Student: The target is a chemotaxis protein from Coprothermobacter: MRYITYDLGERVYASELLSVKEIVLKEELRSIPGAQPWLLGVMALRGQLLPVIDLGFRLQGRPSQGDKVLVLDSERPVGFLVDDVRNIEDVGELKPLPLELPDNVKRFLVGSFFHGGDIVLVLDLKKVLTEQELSEVTAP

The starting antibody Fv is: VH: EVQLLESGGGLVQPGGSLRLSCAASGFNFSSKRMNWVRQAPGKGLEWVSSISTNGRRKYYADSLKGRFTISRDNSKNTLYLQMNSLRAEDTAVYYCARQKQYDFDIWGQGTLVTVSS VL: QSVLTQPPSASGTPGQRVTISCTGTSSDIGFGILFSWYQQLPGTAPKLLIYGNNIRPSGVPNRFSGSKSGTSASLAISGLRSEDFADYYCGTADLINSVIVFGGGTRLEIK

Folding the sequences together gives this model.
Amino acid sequence: MRYITYDLGERVYASELLSVKEIVLKEELRSIPGAQPWLLGVMALRGQLLPVIDLGFRLQGRPSQGDKVLVLDSERPVGFLVDDVRNIEDVGELKPLPLELPDNVKRFLVGSFFHGGDIVLVLDLKKVLTEQELSEVTAP
Amino acid sequence: EVQLLESGGGLVQPGGSLRLSCAASGFNFSSKRMNWVRQAPGKGLEWVSSISTNGRRKYYADSLKGRFTISRDNSKNTLYLQMNSLRAEDTAVYYCARQKQYDFDIWGQGTLVTVSS
Amino acid sequence: QSVLTQPPSASGTPGQRVTISCTGTSSDIGFGILFSWYQQLPGTAPKLLIYGNNIRPSGVPNRFSGSKSGTSASLAISGLRSEDFADYYCGTADLINSVIVFGGGTRLEIK
Repeated sequence: MRYITYDLGERVYASELLSVKEIVLKEELRSIPGAQPWLLGVMALRGQLLPVIDLGFRLQGRPSQGDKVLVLDSERPVGFLVDDVRNIEDVGELKPLPLELPDNVKRFLVGSFFHGGDIVLVLDLKKVLTEQELSEVTAP
Repeated sequence: EVQLLESGGGLVQPGGSLRLSCAASGFNFSSKRMNWVRQAPGKGLEWVSSISTNGRRKYYADSLKGRFTISRDNSKNTLYLQMNSLRAEDTAVYYCARQKQYDFDIWGQGTLVTVSS
Repeated sequence: QSVLTQPPSASGTPGQRVTISCTGTSSDIGFGILFSWYQQLPGTAPKLLIYGNNIRPSGVPNRFSGSKSGTSASLAISGLRSEDFADYYCGTADLINSVIVFGGGTRLEIK
């Protein structure tokens, strides 16, 4: 299985490459009044509007510090702001999650693997928003 | 009017140093990734370096081997390239370019760097 | 740029259509490739001509068109004019590997 790897804070995460439509840069966002803190706003992308989620804030309550956005491959695309993107890794079977992870992070994770002496946590981007949240951020 | 204006080019001896500047105007500089691209006389375009919007991520072409440092001052709307240990192969016109996603949509007019004895 | 291959030259006569190719491979190009094209008139800076594979910026004539097939891109210029004499570069930003890639350039001559 191929994974895209990226940084959030001091940790390295990964998500399935096929769940990501593309990587884009965060440009000027238009804020949405009354939106949740993890919804940074909306940006224009090739004539379409893309909602941008602060993935660091969503996972740990701490803002992401980069300008790279993972665009979810779905009928209702959303972007996830991360600190940086590293590379693509081809990984066999995932290992279980470490026991010492906070519950608020674990709920989005599906497994782990080692790369270069570091543990990489595998995050399912489709789990980051509930169906209701996804409908609300992608509504016209 | 959106503009990028490079400066700091000139004639320098091998092993010398130069600092290039690029003054930006007419757009939100801090919201855009910025780049240096060079073109040796009679040759094609060669990407040199990129810097993220807040300056915390810097990327370089492998051929530079740590001799160049990109930086930005968002309070002055200015992009920089510090070039050290210059070699004859660094002789080129150096362009400042604004990145919009996958594209360089605004280019400066370039500044010529000549590395010669 | 060694990872995107362009023919070094192309030619046509006024009023003709010409196509310039830009060829890469999946091993040389990152995921989610979107191509751009740049026109460089003699003695000038490059100018963005096509982005997003096939989109023209404001002010670019519609006789310039772009397309993509797999890891390859094409620039087509119809109704050639003497002012189209320039170097043409394809390019892409690989945001995964954090590199920018240009083709070697194509000199278009009008005969």

Tutor: All structures and outcomes here are computed predictions, not measurements, and real binding may differ.

Student: Numbering each chain sequentially, with H: and L: for the binder's heavy and light chains and no prefix for the target, what comes of phenylalanine in place of H:Gln101 and arginine in place of L:Phe31?

Tutor: The design ranks far worse than the start, which remains our reference. H:Gln101 hydrogen-bonds with Leu25 and Glu27, while L:Phe31 rests against Leu17 and Val20. The variant cannot be placed reliably, so neither swap can be singled out.

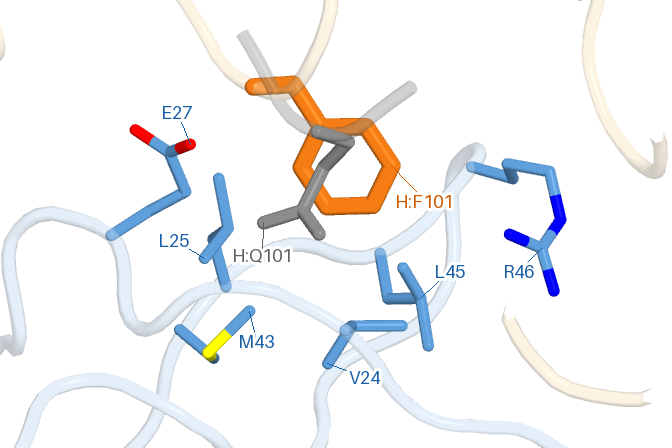
Phenylalanine (orange) in place of H:Gln101 (gray), with target Val24, Leu25 and Glu27 (blue). The close-ups each come from a single predicted structure, whose polar contacts are dashed; some don't hold up in repeat predictions, and the text doesn't count them.

Student: What about aspartate in place of L:Phe31 and phenylalanine in place of L:Leu95?

Tutor: It ranks about the same, so the reference stays. The aspartate only grazes Lys21. The new phenylalanine keeps leucine's Ile23 contact and backbone bond to Lys68, but loses Val24 and Leu25. The binder shifts, and fresh contacts, including H:Tyr102 against Leu25, may compensate.

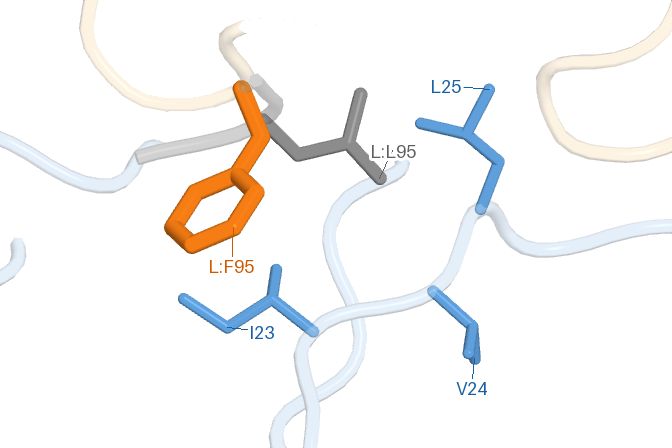
Phenylalanine in place of L:Leu95, with target Ile23, Val24 and Leu25.

Student: And histidine in place of H:Ser52, with phenylalanine in place of H:Tyr102?

Tutor: That is predicted to bind far worse. H:Ser52 skims Asp67, while H:Tyr102 hydrogen-bonds to Glu22 and the Ile23 backbone. The missing hydroxyl or histidine's bulk could matter, but no dependable structure emerges to tell us.

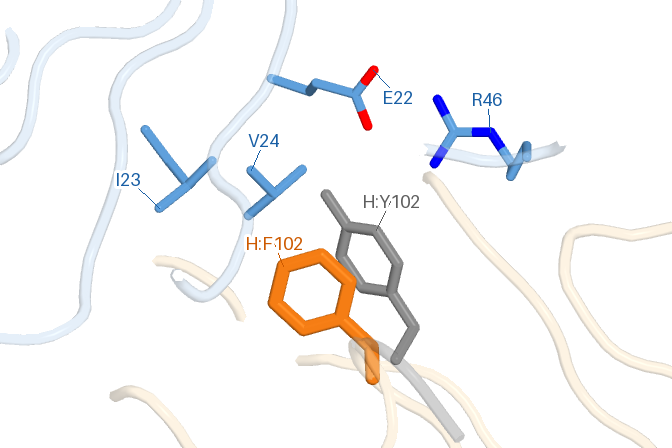
Phenylalanine in place of H:Tyr102, overlaid on the reference pose, with target Glu22 and Ile23.

Student: How do serine in place of H:Asn54 and tryptophan in place of H:Tyr59 fare?

Tutor: They rank worse. The original CDR-H2 residues hydrogen-bond to the Gln65 backbone and Asp84, respectively. Neither replacement holds a contact, perhaps because serine is too short and tryptophan lacks the hydroxyl.

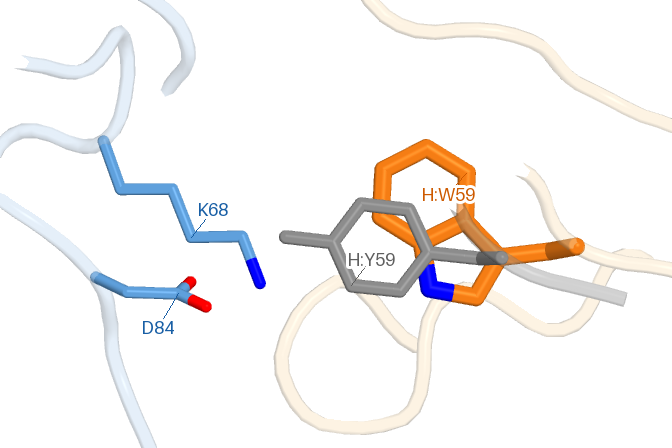
Tryptophan in place of H:Tyr59, with target Lys68 and Asp84.

Student: What of valine in place of H:Tyr59 and tyrosine in place of L:Ser98?

Tutor: This variant is predicted to bind more weakly. The Asp84 bond disappears again, and L:Tyr98 trades serine's hydrogen bond to Lys68 for packing against Leu25 and Lys68. Bonds to Glu28 and Gln65 also go.

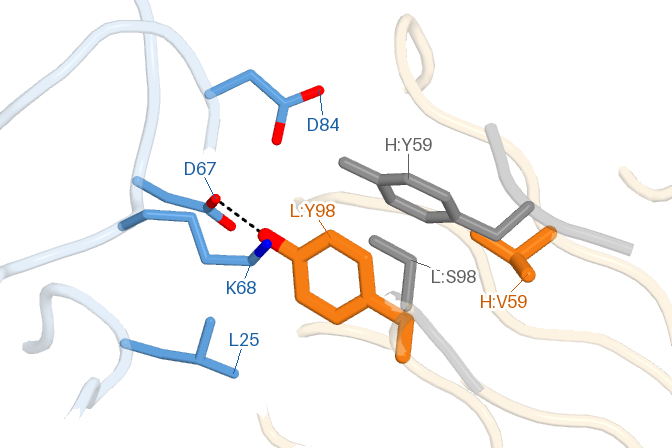
Tyrosine in place of L:Ser98 and valine in place of H:Tyr59, with target Leu25, Lys68 and Asp84.

Student: Suppose we have isoleucine in place of L:Leu34 and proline in place of L:Ile96?

Tutor: The ranking is essentially unchanged, and neither is kept. L:Ile34 loses leucine's contact with Arg46. Where L:Ile96 touches Ile4, Ile23, Val85, Asn87 and Ile88, proline retains only Val85. The contacts don't explain this tolerance.

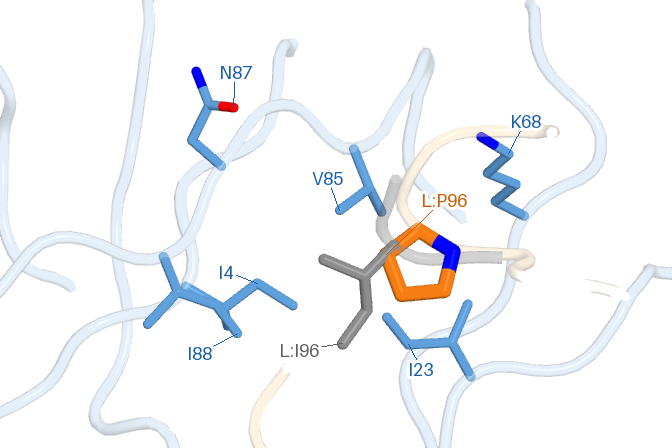
Proline in place of L:Ile96, with target Ile23, Val85 and Ile88.

Student: And threonine in place of H:Tyr102, with alanine in place of L:Ser98?

Tutor: That ranks worse. Both smaller side chains lose steady contact, and the missing hydrogen bonds to Glu22, Ile23 and Lys68 are a plausible cause.

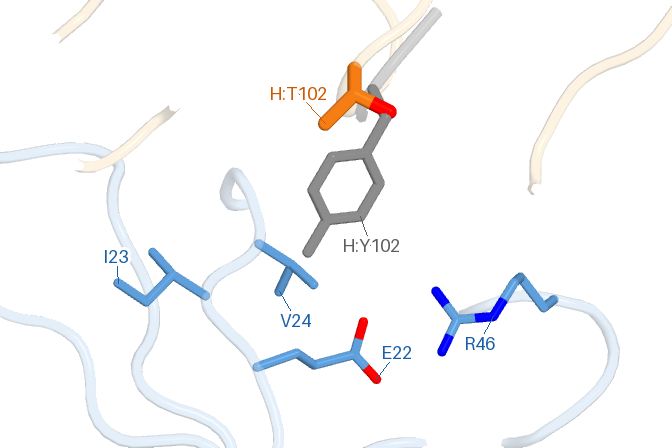
Threonine in place of H:Tyr102, with target Glu22 and Ile23.

Student: What happens with tyrosine in place of H:Arg57 and serine in place of H:Lys100?

Tutor: The design is predicted to bind better and becomes the reference. Arginine's salt bridge to Asp84 gives way to a ring lying against Gly66, Asp83 and Asp84. That broader packing may help, though the serine, which brushes Glu27 as lysine does, could also contribute.

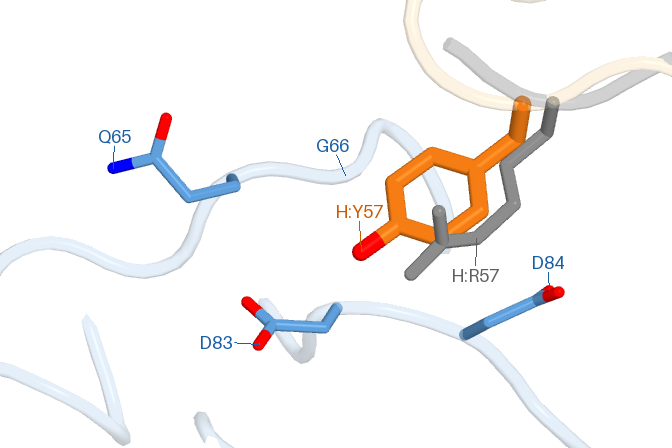
Tyrosine in place of H:Arg57, with target Gly66, Asp83 and Asp84.

Student: Then glutamate in place of H:Lys32 and lysine in place of H:Tyr57?

Tutor: This trial ranks far worse. It removes the ring and turns Glu27's salt-bridge partner into a like charge. Repulsion is plausible, but the variant's placement is too uncertain to show it.

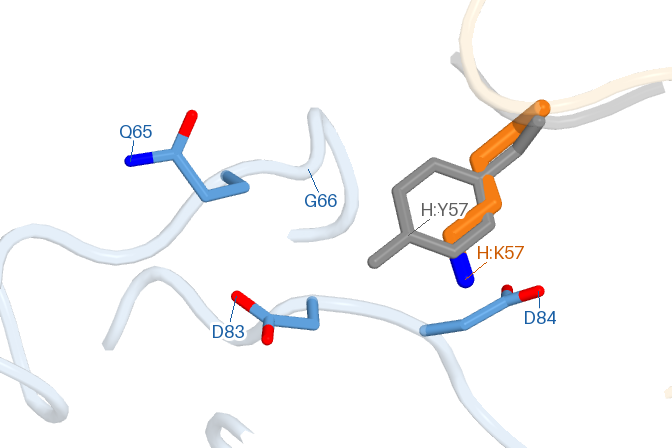
Lysine in place of H:Tyr57, with target Gly66, Asp83 and Asp84.

Student: How about asparagine in place of H:Lys32 and serine in place of L:Ala93?

Tutor: It is predicted to bind more tightly, so both carry forward. Asparagine only grazes Glu27, so the salt bridge appears dispensable. Neither L:Ala93 nor its replacement holds a target contact. Elsewhere L:Phe31 gains Lys21 and L:Ile96 loses Asn87, which hardly explains the improvement.

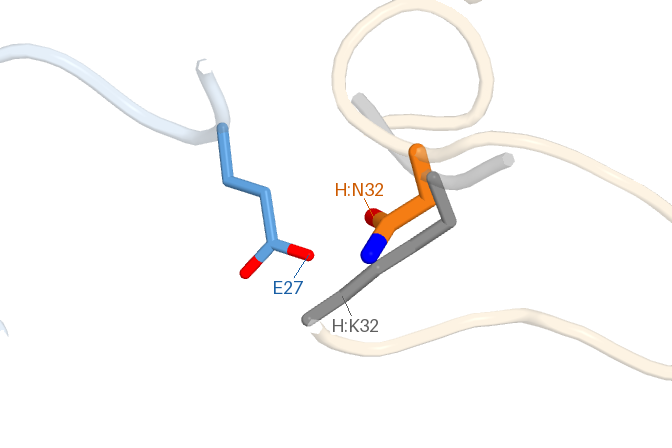
Asparagine in place of H:Lys32, with target Glu27.

Student: What about tyrosine in place of L:Leu34 and threonine in place of L:Ile100?

Tutor: The pair ranks better and joins the reference. L:Leu34 has no stable contact by now, whereas tyrosine hydrogen-bonds to Glu22. That bond is a likely reason, though the other swap, without steady contact before or after, may act indirectly.

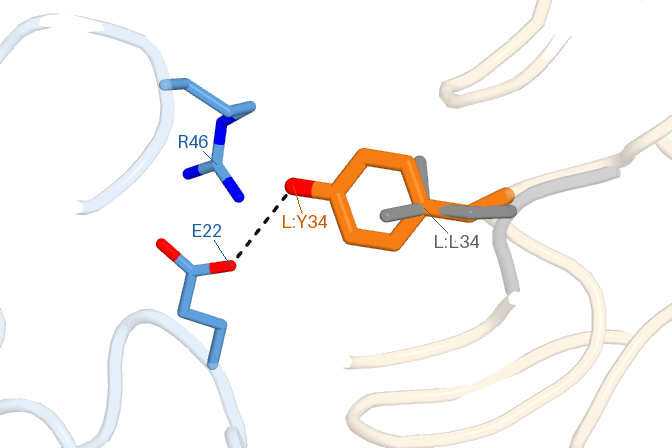
Tyrosine in place of L:Leu34, with target Glu22 and Arg46.

Student: And arginine in place of H:Thr53, with phenylalanine in place of L:Tyr34?

Tutor: That is predicted to bind far more weakly. Threonine lightly touches Lys26 and Asp67; arginine presses against both and bonds to the Gly66 backbone, but puts positive charge beside Lys26. Phenylalanine loses the Glu22 bond. Either swap could be costly.

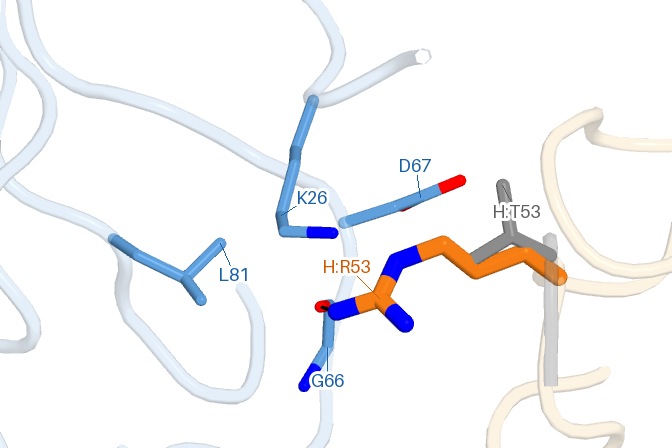
Arginine in place of H:Thr53, with target Lys26, Gly66 and Asp67.

Student: What follows from leucine in place of H:Ser100 and threonine in place of L:Ile96?

Tutor: The design ranks worse. H:Ser100 now hydrogen-bonds to Glu27, which leucine's side chain cannot do. The smaller, polar threonine keeps the backbone bond to Lys68 but gives up nonpolar contact with Ile23, Val85 and Ile88. L:Tyr34 also loses Glu22.

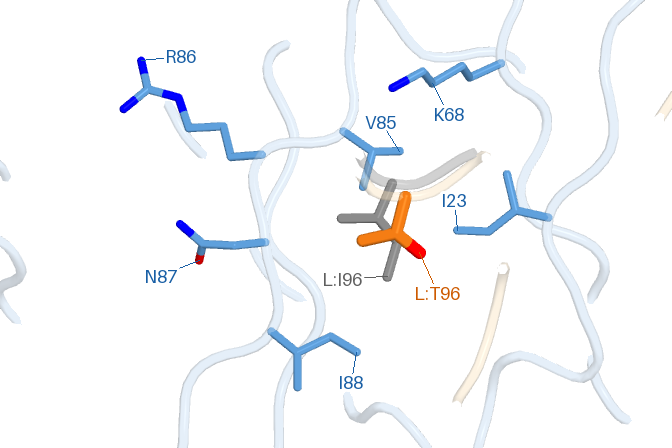
Threonine in place of L:Ile96, with target Ile23, Lys68, Val85 and Ile88.

Student: How do leucine in place of H:Tyr102 and tryptophan in place of L:Ser98 do?

Tutor: Together they rank far worse. Hydrogen bonds to the Ile23 backbone and Lys68 vanish. Tryptophan lies against Ile23, Leu25 and Lys68, while L:Leu95 loses Ile23 and Val24, suggesting crowding in CDR-L3.

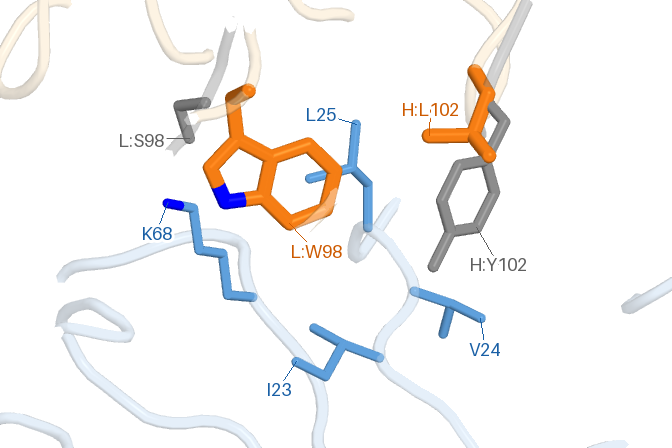
Tryptophan in place of L:Ser98 and leucine in place of H:Tyr102, with target Ile23, Leu25 and Lys68.

Student: And lysine in place of H:Arg56, with arginine in place of L:Asn97?

Tutor: Predicted binding is about the same, and the reference stands. L:Arg97 hydrogen-bonds to Asn87, where asparagine merely skims Arg86. However, lysine loosens the Gln65 contact, and L:Asp28 loses its salt bridge to Arg2, perhaps cancelling the gain.

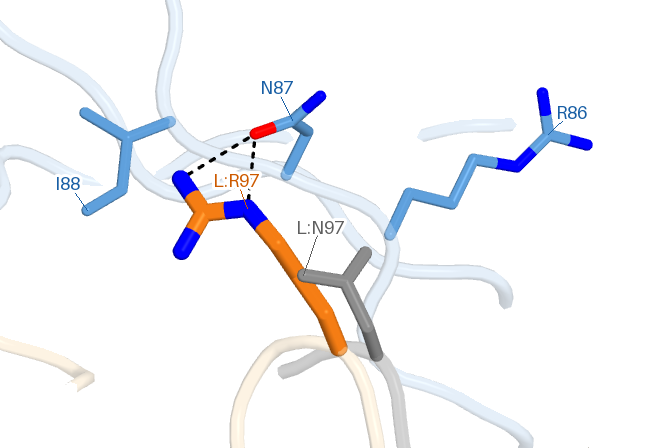
Arginine in place of L:Asn97, with target Arg86 and Asn87.

Student: What of lysine in place of H:Gln101 and glycine in place of L:Leu95?

Tutor: This variant is predicted to bind far worse. Both original residues cover Val24 and Leu25. Glycine has no side chain to pack, and lysine probably cannot reproduce glutamine's hydrogen bonds, though no trustworthy pose confirms this.

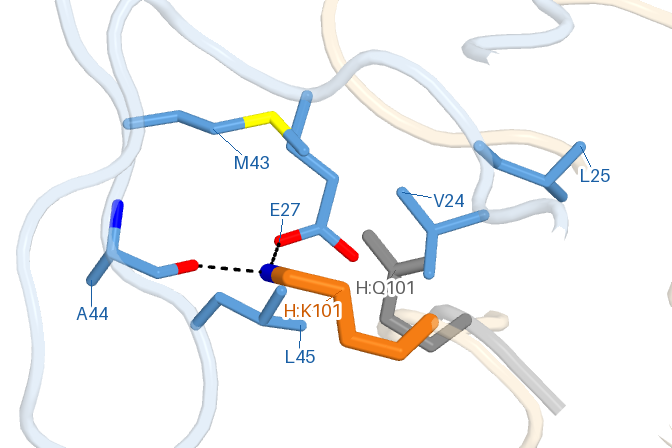
Lysine in place of H:Gln101, with target Val24, Leu25 and Glu27.

Student: Which design is best overall?

Tutor: The one combining the swaps of trials 8, 10 and 11, which ranks far better than the start: VH: EVQLLESGGGLVQPGGSLRLSCAASGFNFSSNRMNWVRQAPGKGLEWVSSISTNGRYKYYADSLKGRFTISRDNSKNTLYLQMNSLRAEDTAVYYCARQSQYDFDIWGQGTLVTVSS VL: QSVLTQPPSASGTPGQRVTISCTGTSSDIGFGIYFSWYQQLPGTAPKLLIYGNNIRPSGVPNRFSGSKSGTSASLAISGLRSEDFADYYCGTSDLINSVTVFGGGTRLEIK

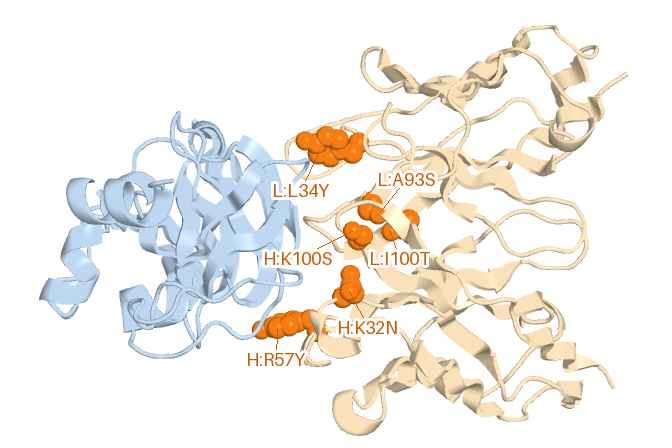
The final complex, with the target pale blue, the binder pale orange and changed side chains as orange spheres.

Student: What does this target want from a binder?

Tutor: The predictions favor a hold on the stretch from Glu22 to Glu27, with hydrogen bonds from H:Ser100, H:Gln101, H:Tyr102 and L:Tyr34. Nonpolar L:Leu95 and L:Ile96 pack around Ile23 and tolerate some change, while small, polar L:Ser98 meets Lys68. Near Asp84, they favor the ring of H:Tyr57 and the hydroxyl of H:Tyr59.

They disfavor stripping away those hydrogen bonds, adding bulk at L:Ser98, or placing like charges beside Lys26 or Glu27. Since the swaps all come in pairs, each preference remains an inference.